User: Which surface of the putative HTH-type transcriptional regulator YybR does this nanobody cover?

Target: MEQEIKAEASLQGKPDTVSPDTCPVRRTLEILSGKWRSRILYELCQKPSYRFGELKKAIPKITNTMLTSTLRDLEELGIVTREQFNEIPPHVEYSLTDKGRALFPIFVEMAKWGEAYL

Starting nanobody: QVQLVESGGGSVQAGGSLRLSCAASGNISYIKAMGWFRQAPGKEREGVAALNIGSGTTYYADSVKGRFTVSLDNAKNTVYLQMNSLKPEDTALYYCAASFFGYLYDFGNRRGWAYWGQGTQVTVSA

Predicted structure:
Amino acid sequence: MEQEIKAEASLQGKPDTVSPDTCPVRRTLEILSGKWRSRILYELCQKPSYRFGELKKAIPKITNTMLTSTLRDLEELGIVTREQFNEIPPHVEYSLTDKGRALFPIFVEMAKWGEAYL
Amino acid sequence: QVQLVESGGGSVQAGGSLRLSCAASGNISYIKAMGWFRQAPGKEREGVAALNIGSGTTYYADSVKGRFTVSLDNAKNTVYLQMNSLKPEDTALYYCAASFFGYLYDFGNRRGWAYWGQGTQVTVSA
């Protein structure tokens, strides 16, 4: 089976420049952006799981709408997982995923930087 | 700006006991967990025991479970490690550590701990 080799023939200049929008540092900072994400992530670092009401109590100024939407965003990013327990009455718990917990060392370094310079 | 000062290390024969202390001072209001690590010569630093300050939940390495007890005196901002039935393999430099996070899913992972003491030596002779 013959393979077609076109890459060298089609390249007369340098490859396209990598977009700043795809930079891993920028993409990581976007996870922490937004009004409530860092505050919710801080709470999720304090114990293994939370019910919605526990998070609301820990962040009294957040509205239910904002907490719901921010948790959904973090779930879609793969940072938070939502588990429903089908007891009576049923309840839902939120926790960090492995991906979410991998942020811990980054948060430690951010805290050290903040303590030194802010 | 948290300072951790260990004390209570020393030499003991196998089967003996020691109690380590770690006094925390400075801006400690953000500290949610404290723990103990150890490092034997030629080995990597490993987690020994840890405690969530708020809940009182304790965590232990399998190698020390049943022999070591971690505890806290809130009034003195001091965490203790009671080490009983000591073995020569417990010989190490013991470090106190403190964390901003109460969730200790992997308490032996050093990268989750922000502050460290200078260590206190424990030597257990056969």
């Amino acid at each position: 089976m013959e393979q077609e080799i076109k890459a060298e023939a089609s390249l007369q200049g340098k490859p396209d420049t990598v977009s700043p929008d795809t930079c891993p540092v920028r993409r990581t900072l976007e996870i922490l952006s937004g009004k409530w994400r860092s505050r919710i992530l801080y709470e999720l670092c304090q114990k293994p799981s939370y019910r919605f009401g526990e998070l609301k109590k820990a962040i009294p100024k957040i509205t239910n709408t904002m907490l719901t939407s921010t948790l959904r965003d973090l779930e879609e990013l793969g940072i938070v997982t939502r588990e429903q327990f089908n007891e009576i009455p049923p309840h839902v718990e939120y926790s960090l995923t492995d991906k979410g917990r991998a942020l811990f060392p980054i948060f430690v370094e951010m805290a050290k930087w903040g303590e030194a310079y802010l | 700006q948290v300072q951790l000062v260990e004390s209570g290390g020393g030499s003991v024969q196998a089967g003996g006991s020691l109690r380590l202390s770690c006094a925390a001072s400075g801006n400690i209001s953000y500290i949610k967990a404290m723990g103990w690590f150890r490092q034997a010569p030629g080995k990597e630093r490993e987690g020994v025991a840890a405690l969530n300050i708020g809940s009182g939940t304790t965590y232990y390495a399998d190698s020390v479970k049943g022999r070591f007890t971690v505890s806290l005196d809130n009034a003195k901002n001091t965490v203790y490690l009671q080490m009983n039935s000591l073995k020569p393999e417990d010989t190490a430099l013991y470090y106190c550590a403190a964390s901003f996070f109460g969730y200790l899913y992997d308490f032996g992972n050093r990268r989750g701990w922000a502050y460290w003491g200078q260590g206190t030596q424990v030597t257990v002779s056969a």

Reply: A mostly helical patch: the target's C45 through P48, and a stretch from R101 to E115. The binder reaches it mainly through CDR3, where the edits lie unless noted. Numbering is sequential along each chain. All structures and binding changes here are predictions, not measurements.

User: The binder's F101 lies against the target's C45, F104, F107 and V108. G102 and Y103 make backbone hydrogen bonds around target Q46, and Y105 rests on target R101 and F104. Is F101I, G102K, Y103R, Y105S an improvement?

Reply: No, it's a big predicted step backward, with no reliable pose. Losing those aromatic rings together probably strips away much of the hydrophobic contact.

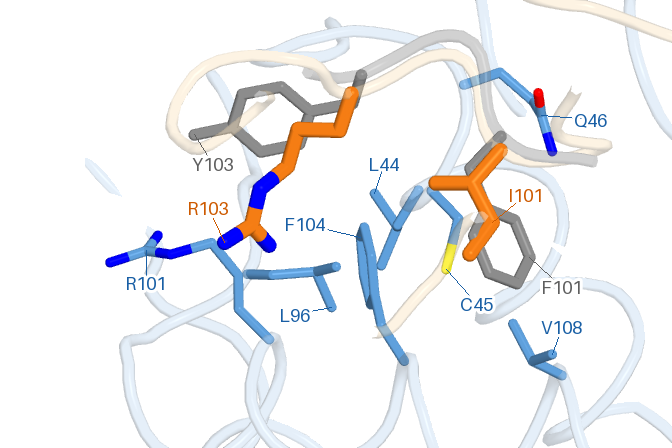
Y103R and F101I laid onto the earlier pose near target C45 and F104, with old side chains gray, new ones orange and target residues blue. In every panel, a dashed line is a polar contact in that particular model; only those that persist from model to model count as bonds in the text.

User: What happens to binding with G102A and Y105G, at the positions touching target Q46 and R101?

Reply: It likely drops sharply. A102 keeps its bond to Q46, but G105 only grazes R101, and the binder's Y103 loses its backbone bond to Q46. The missing ring or an altered loop shape could be responsible.

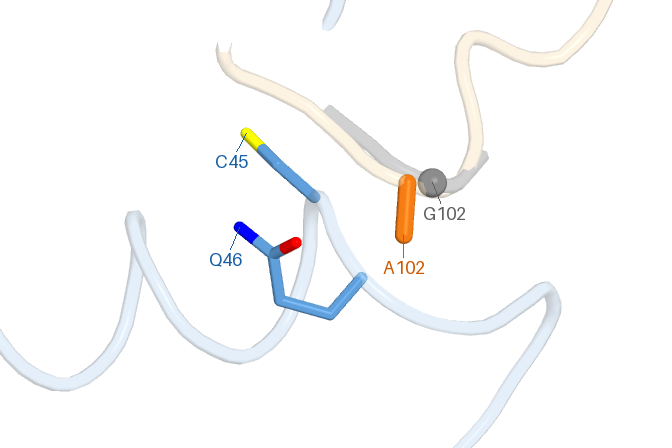
G102A beside target C45 and Q46.

User: The binder's G112 just brushes target V108, and Y103 spans C45 through P48. Is G102V, Y103Q, Y105I, G112M worse than the best design so far?

Reply: Yes, far worse in the prediction. The backbone bonds to Q46 vanish, I105 shifts to P48, and M112 meets target F104 while the binder's F101 leaves it. The loop appears to sit differently.

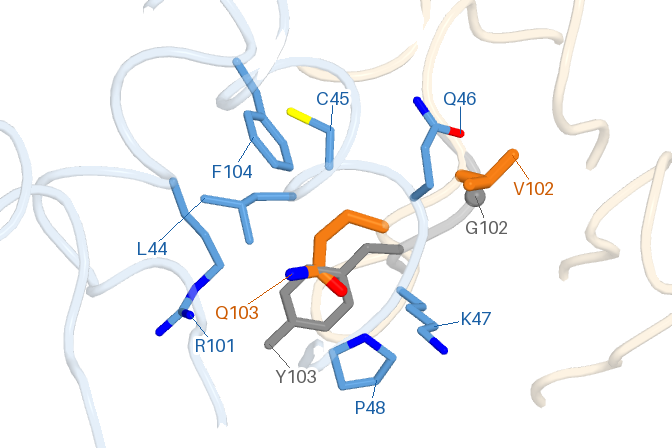
Y103Q and G102V near target C45, Q46 and P48.

User: How's binding affected by Y103L and Y105F, where both tyrosines touch target R101?

Reply: It isn't, really, in the model. L103 keeps the backbone bonds to C45 and Q46, and F105 still covers target R101 and F104. Neither hydroxyl seems essential.

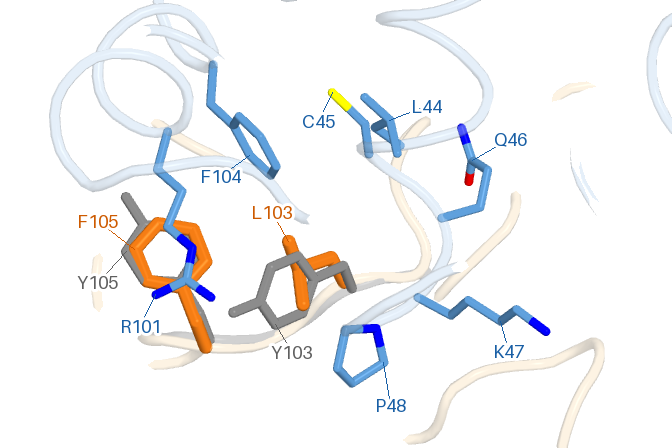
Y103L and Y105F near target P48, R101 and F104.

User: The binder's K32, in CDR1, skims target Y42 and Q46, and R111 rests on P105. What does K32Y, Y103F, Y105D, R111K do to affinity?

Reply: Lowers predicted affinity greatly, leaving no dependable pose. Aspartate may suit the hydrophobic face of target F104 poorly, but no edit is isolated.

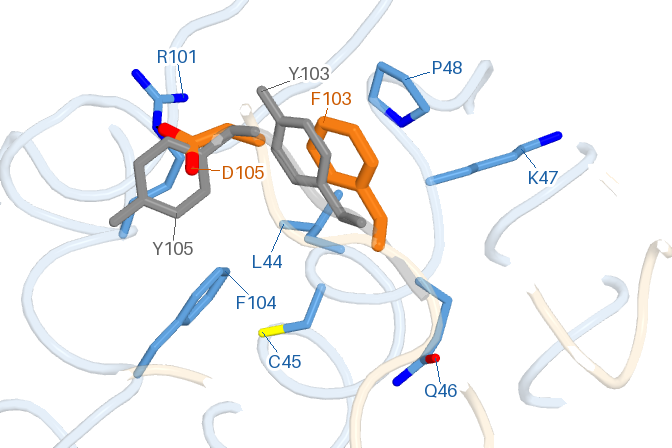
Y103F and Y105D near target R101 and F104.

User: The binder's F100 touches target A111, and Y115 hydrogen-bonds to E115. Would F100V with Y115I make it better?

Reply: Probably not; it looks much worse, and the model finds no convincing pose. Isoleucine cannot supply that side-chain hydrogen bond, and valine has less reach, so either may matter.

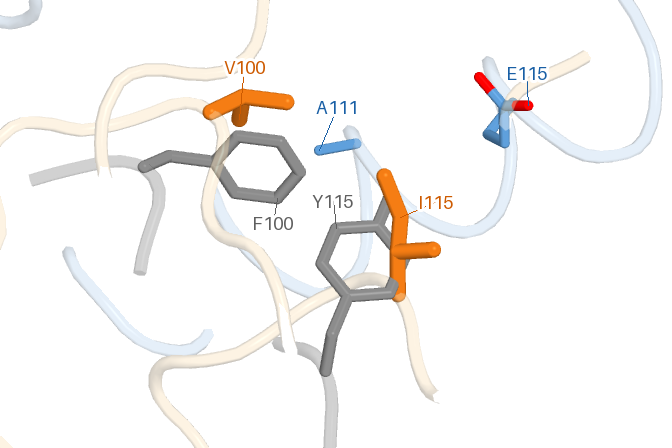
F100V and Y115I beside target A111 and E115.

User: The binder's A114 lightly touches target V108 and K112. Is A114L an improvement when combined with F100Q, Y103F and Y105M, near target A111, P48 and F104?

Reply: No, predicted binding falls steeply. With no trustworthy pose, there are no contacts to explain why.

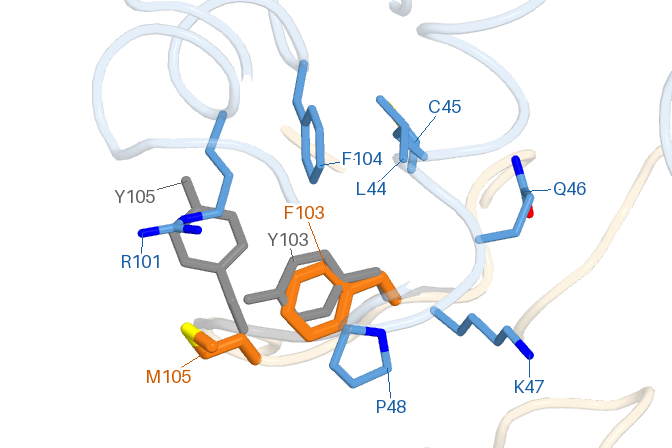
Y103F and Y105M near target P48, R101 and F104.

User: The binder's Y30, in CDR1, has no steady contact, while F101 fills the hydrophobic patch. What happens with Y30F, F101L, Y105F, G112D?

Reply: Binding likely goes far down. L101 retains target C45 and F104 but misses F107 and V108, suggesting leucine underfills the patch. D112 reaches F104, and the binder's Y103 loses its backbone bond to Q46.

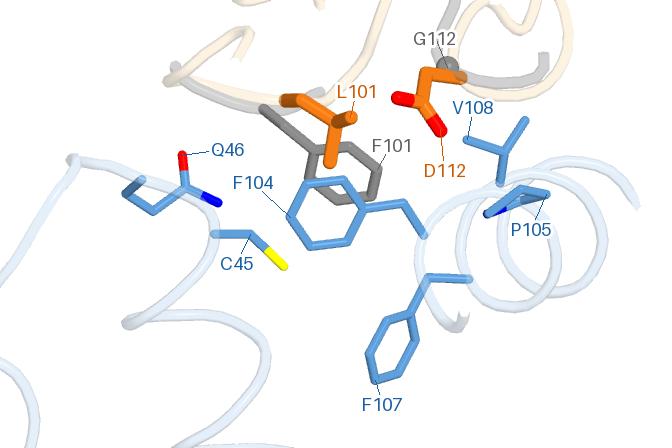
F101L and G112D near target F104, F107 and V108.

User: The binder's N52, in CDR2, grazes target Q46. Is N52R worse when joined by Y30F, Y105P and G112D?

Reply: Yes, it's predicted to be worse. R52 bonds to Q46's backbone, but the binder's Y103 loses its own bond there, and P105 touches target R101 without F104. The gained contacts apparently don't compensate.

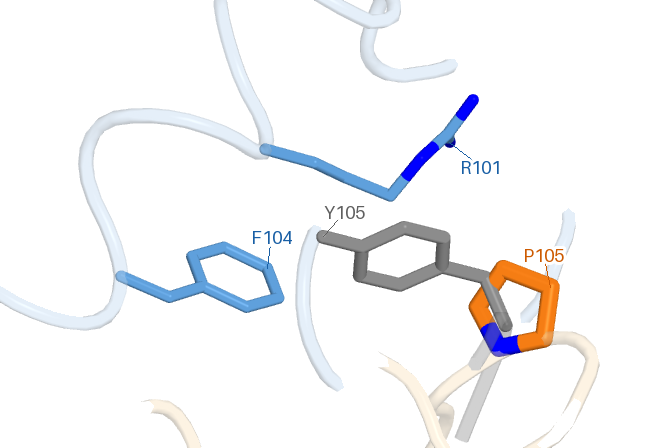
Y105P beside target R101 and F104.

User: How's binding affected by Y30S, at that noncontacting position, with Y105F, over target R101 and F104?

Reply: Positively, by prediction, making this the best design so far. F105 keeps its contacts and S30 brushes target E115. The binder's N27 now bonds to E115, F101 reaches Y42, and Y103 reaches F104. Snugger seating may explain it, though neither edit is tested alone.

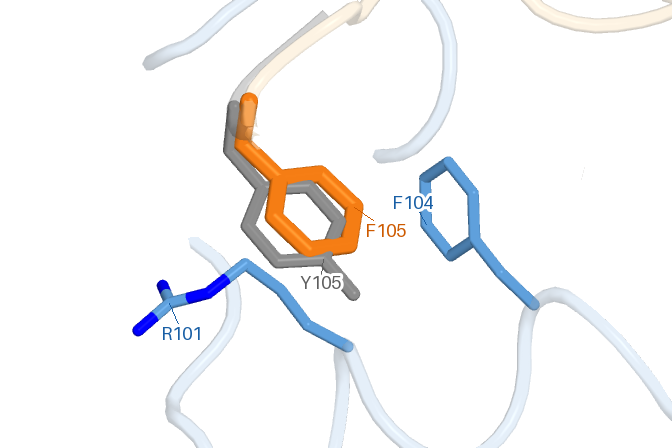
Y105F against target R101 and F104.

User: Now S30 and F105 are in place. The binder's G56, in CDR2, and R110 make no steady contact. What does G56D, Y103W, R110S, G112L do to affinity?

Reply: Nothing meaningful; computed affinity holds steady, so these edits are dropped. W103 preserves the backbone bonds, L112 meets target F104 and P105, and D56 and S110 stay clear. Position 103 seems to have room for a larger ring.

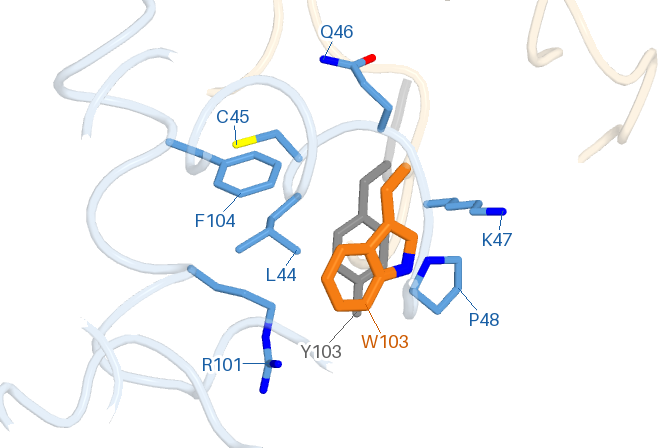
Y103W near target Q46, P48 and R101.

User: The binder's K32 still skims target Y42 and Q46, and A114 now rests on K112. Would K32D with A114V help?

Reply: Probably not; it looks far worse, without a credible pose. Charge reversal or crowding from valine might be responsible, but such modest contacts don't settle it.

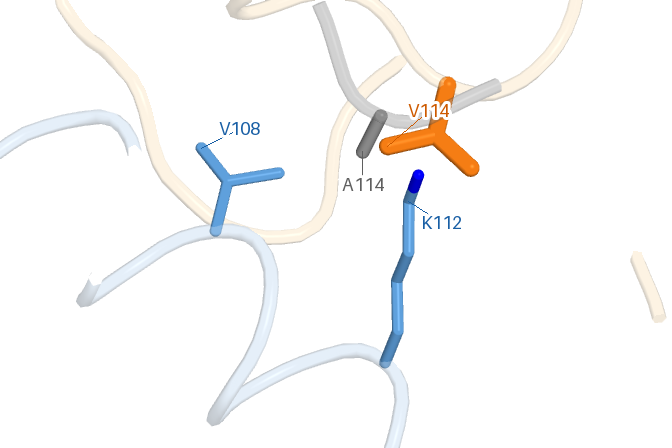
A114V beside target V108 and K112.

User: The binder's F100 now touches target A111 and E115, with F101 and F105 both on F104. Is F100Y, F101P, F105G, G112L an improvement?

Reply: No, it's a predicted step backward. Y100 keeps A111 and L112 reaches target F104 and P105, but the binder's P101 holds only V108 and G105 loses contact. Removing both rings plausibly leaves the patch poorly covered.

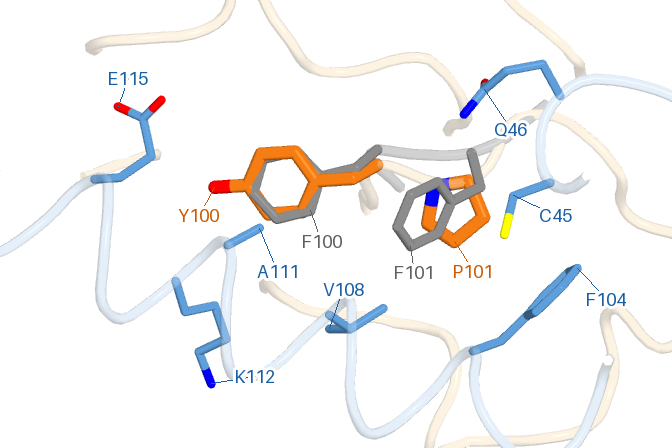
F101P and F100Y near target F104, V108 and A111.

User: What happens with F100L, by target A111, and Y103V, at the backbone pairing with C45 and Q46?

Reply: Binding likely plummets, and no pose is convincing. Valine branches close to the backbone and might disturb that pairing, though the edits can't be separated here.

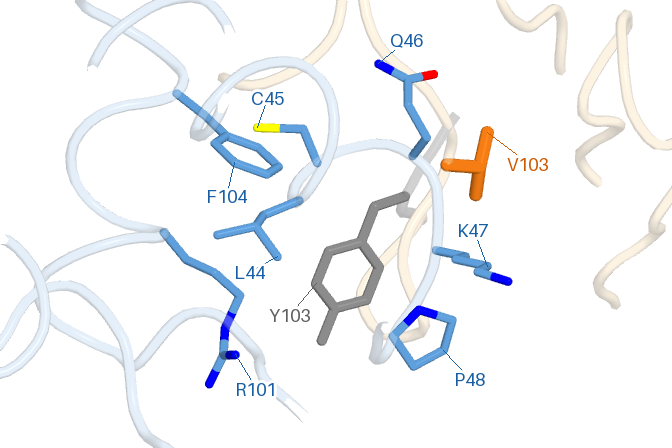
Y103V near target C45 and Q46.

User: Is N52D, F100L, Y103H, G112N worse, changing the residues by target Q46, A111, P48 and V108?

Reply: No, it's predicted to be better, and becomes the best design so far. H103 keeps the backbone bonds and lies against K47 and P48. N112 meets target F104 and Y115 settles against E115, although N27's bond is lost. D52 and L100 make only glancing contact. The contacts don't clearly explain the gain, but F100L is evidently tolerable in this company.

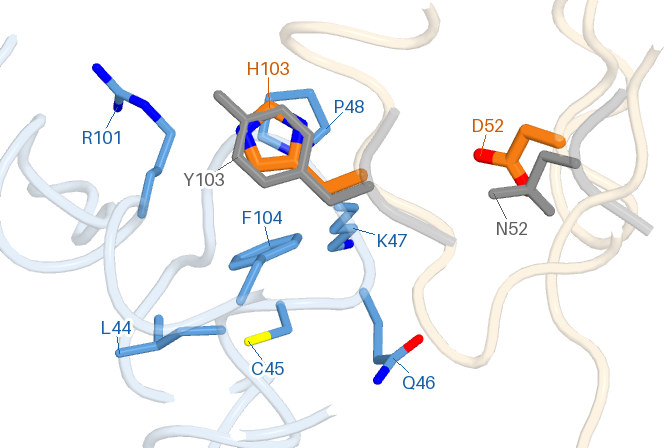
Y103H and N52D near target Q46, K47 and P48.

User: From that design, how's binding affected by L100Y, H103Y, F105Y, N112Y, replacing the residues by target A111, P48, R101 and F104?

Reply: Negatively, the model says. Y100, Y103 and Y112 all gain contacts, but Y105 leaves target F104, and Y115 no longer rests against E115. Extra bulk may unsettle the fit.

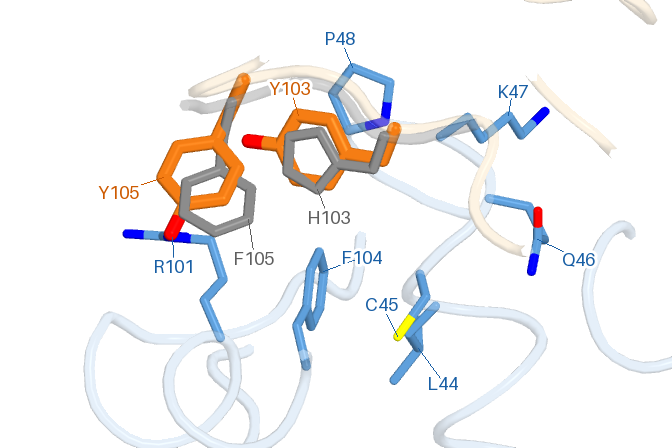
H103Y and F105Y near target P48, R101 and F104.

User: Which design comes out best overall?

Reply: The one carrying Y30S, N52D, F100L, Y103H, Y105F and G112N. It is predicted to bind better than the start, with a confidently modelled interface.

Final nanobody: QVQLVESGGGSVQAGGSLRLSCAASGNISSIKAMGWFRQAPGKEREGVAALDIGSGTTYYADSVKGRFTVSLDNAKNTVYLQMNSLKPEDTALYYCAASLFGHLFDFGNRRNWAYWGQGTQVTVSA

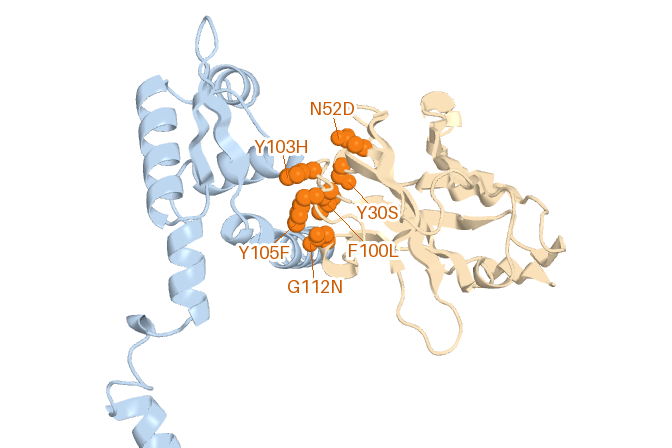
The final complex, with the target pale blue, the binder pale orange and side chains that differ from the start as orange spheres.

User: What does this target want from a binder?

Reply: The predictions favor phenylalanine at binder position 101, covering the target's C45, F104, F107 and V108, and an aromatic ring at 105, preferably phenylalanine, over target R101 and F104.

They also favor backbone bonds from binder 102 and 103 to target C45 and Q46. Every variant replacing G102 fares worse, while 103 accommodates histidine, tyrosine, leucine or tryptophan. The binder's R111 on target P105 and Y115 bonded to E115 complete the interface, along with N112 on F104, though contact from 112 alone doesn't ensure a gain.

Avoid removing the rings at 101 and 105, disrupting the backbone pairing, or adding bulk merely to make more contacts. Because the edits always come in groups, each single-position preference remains an inference.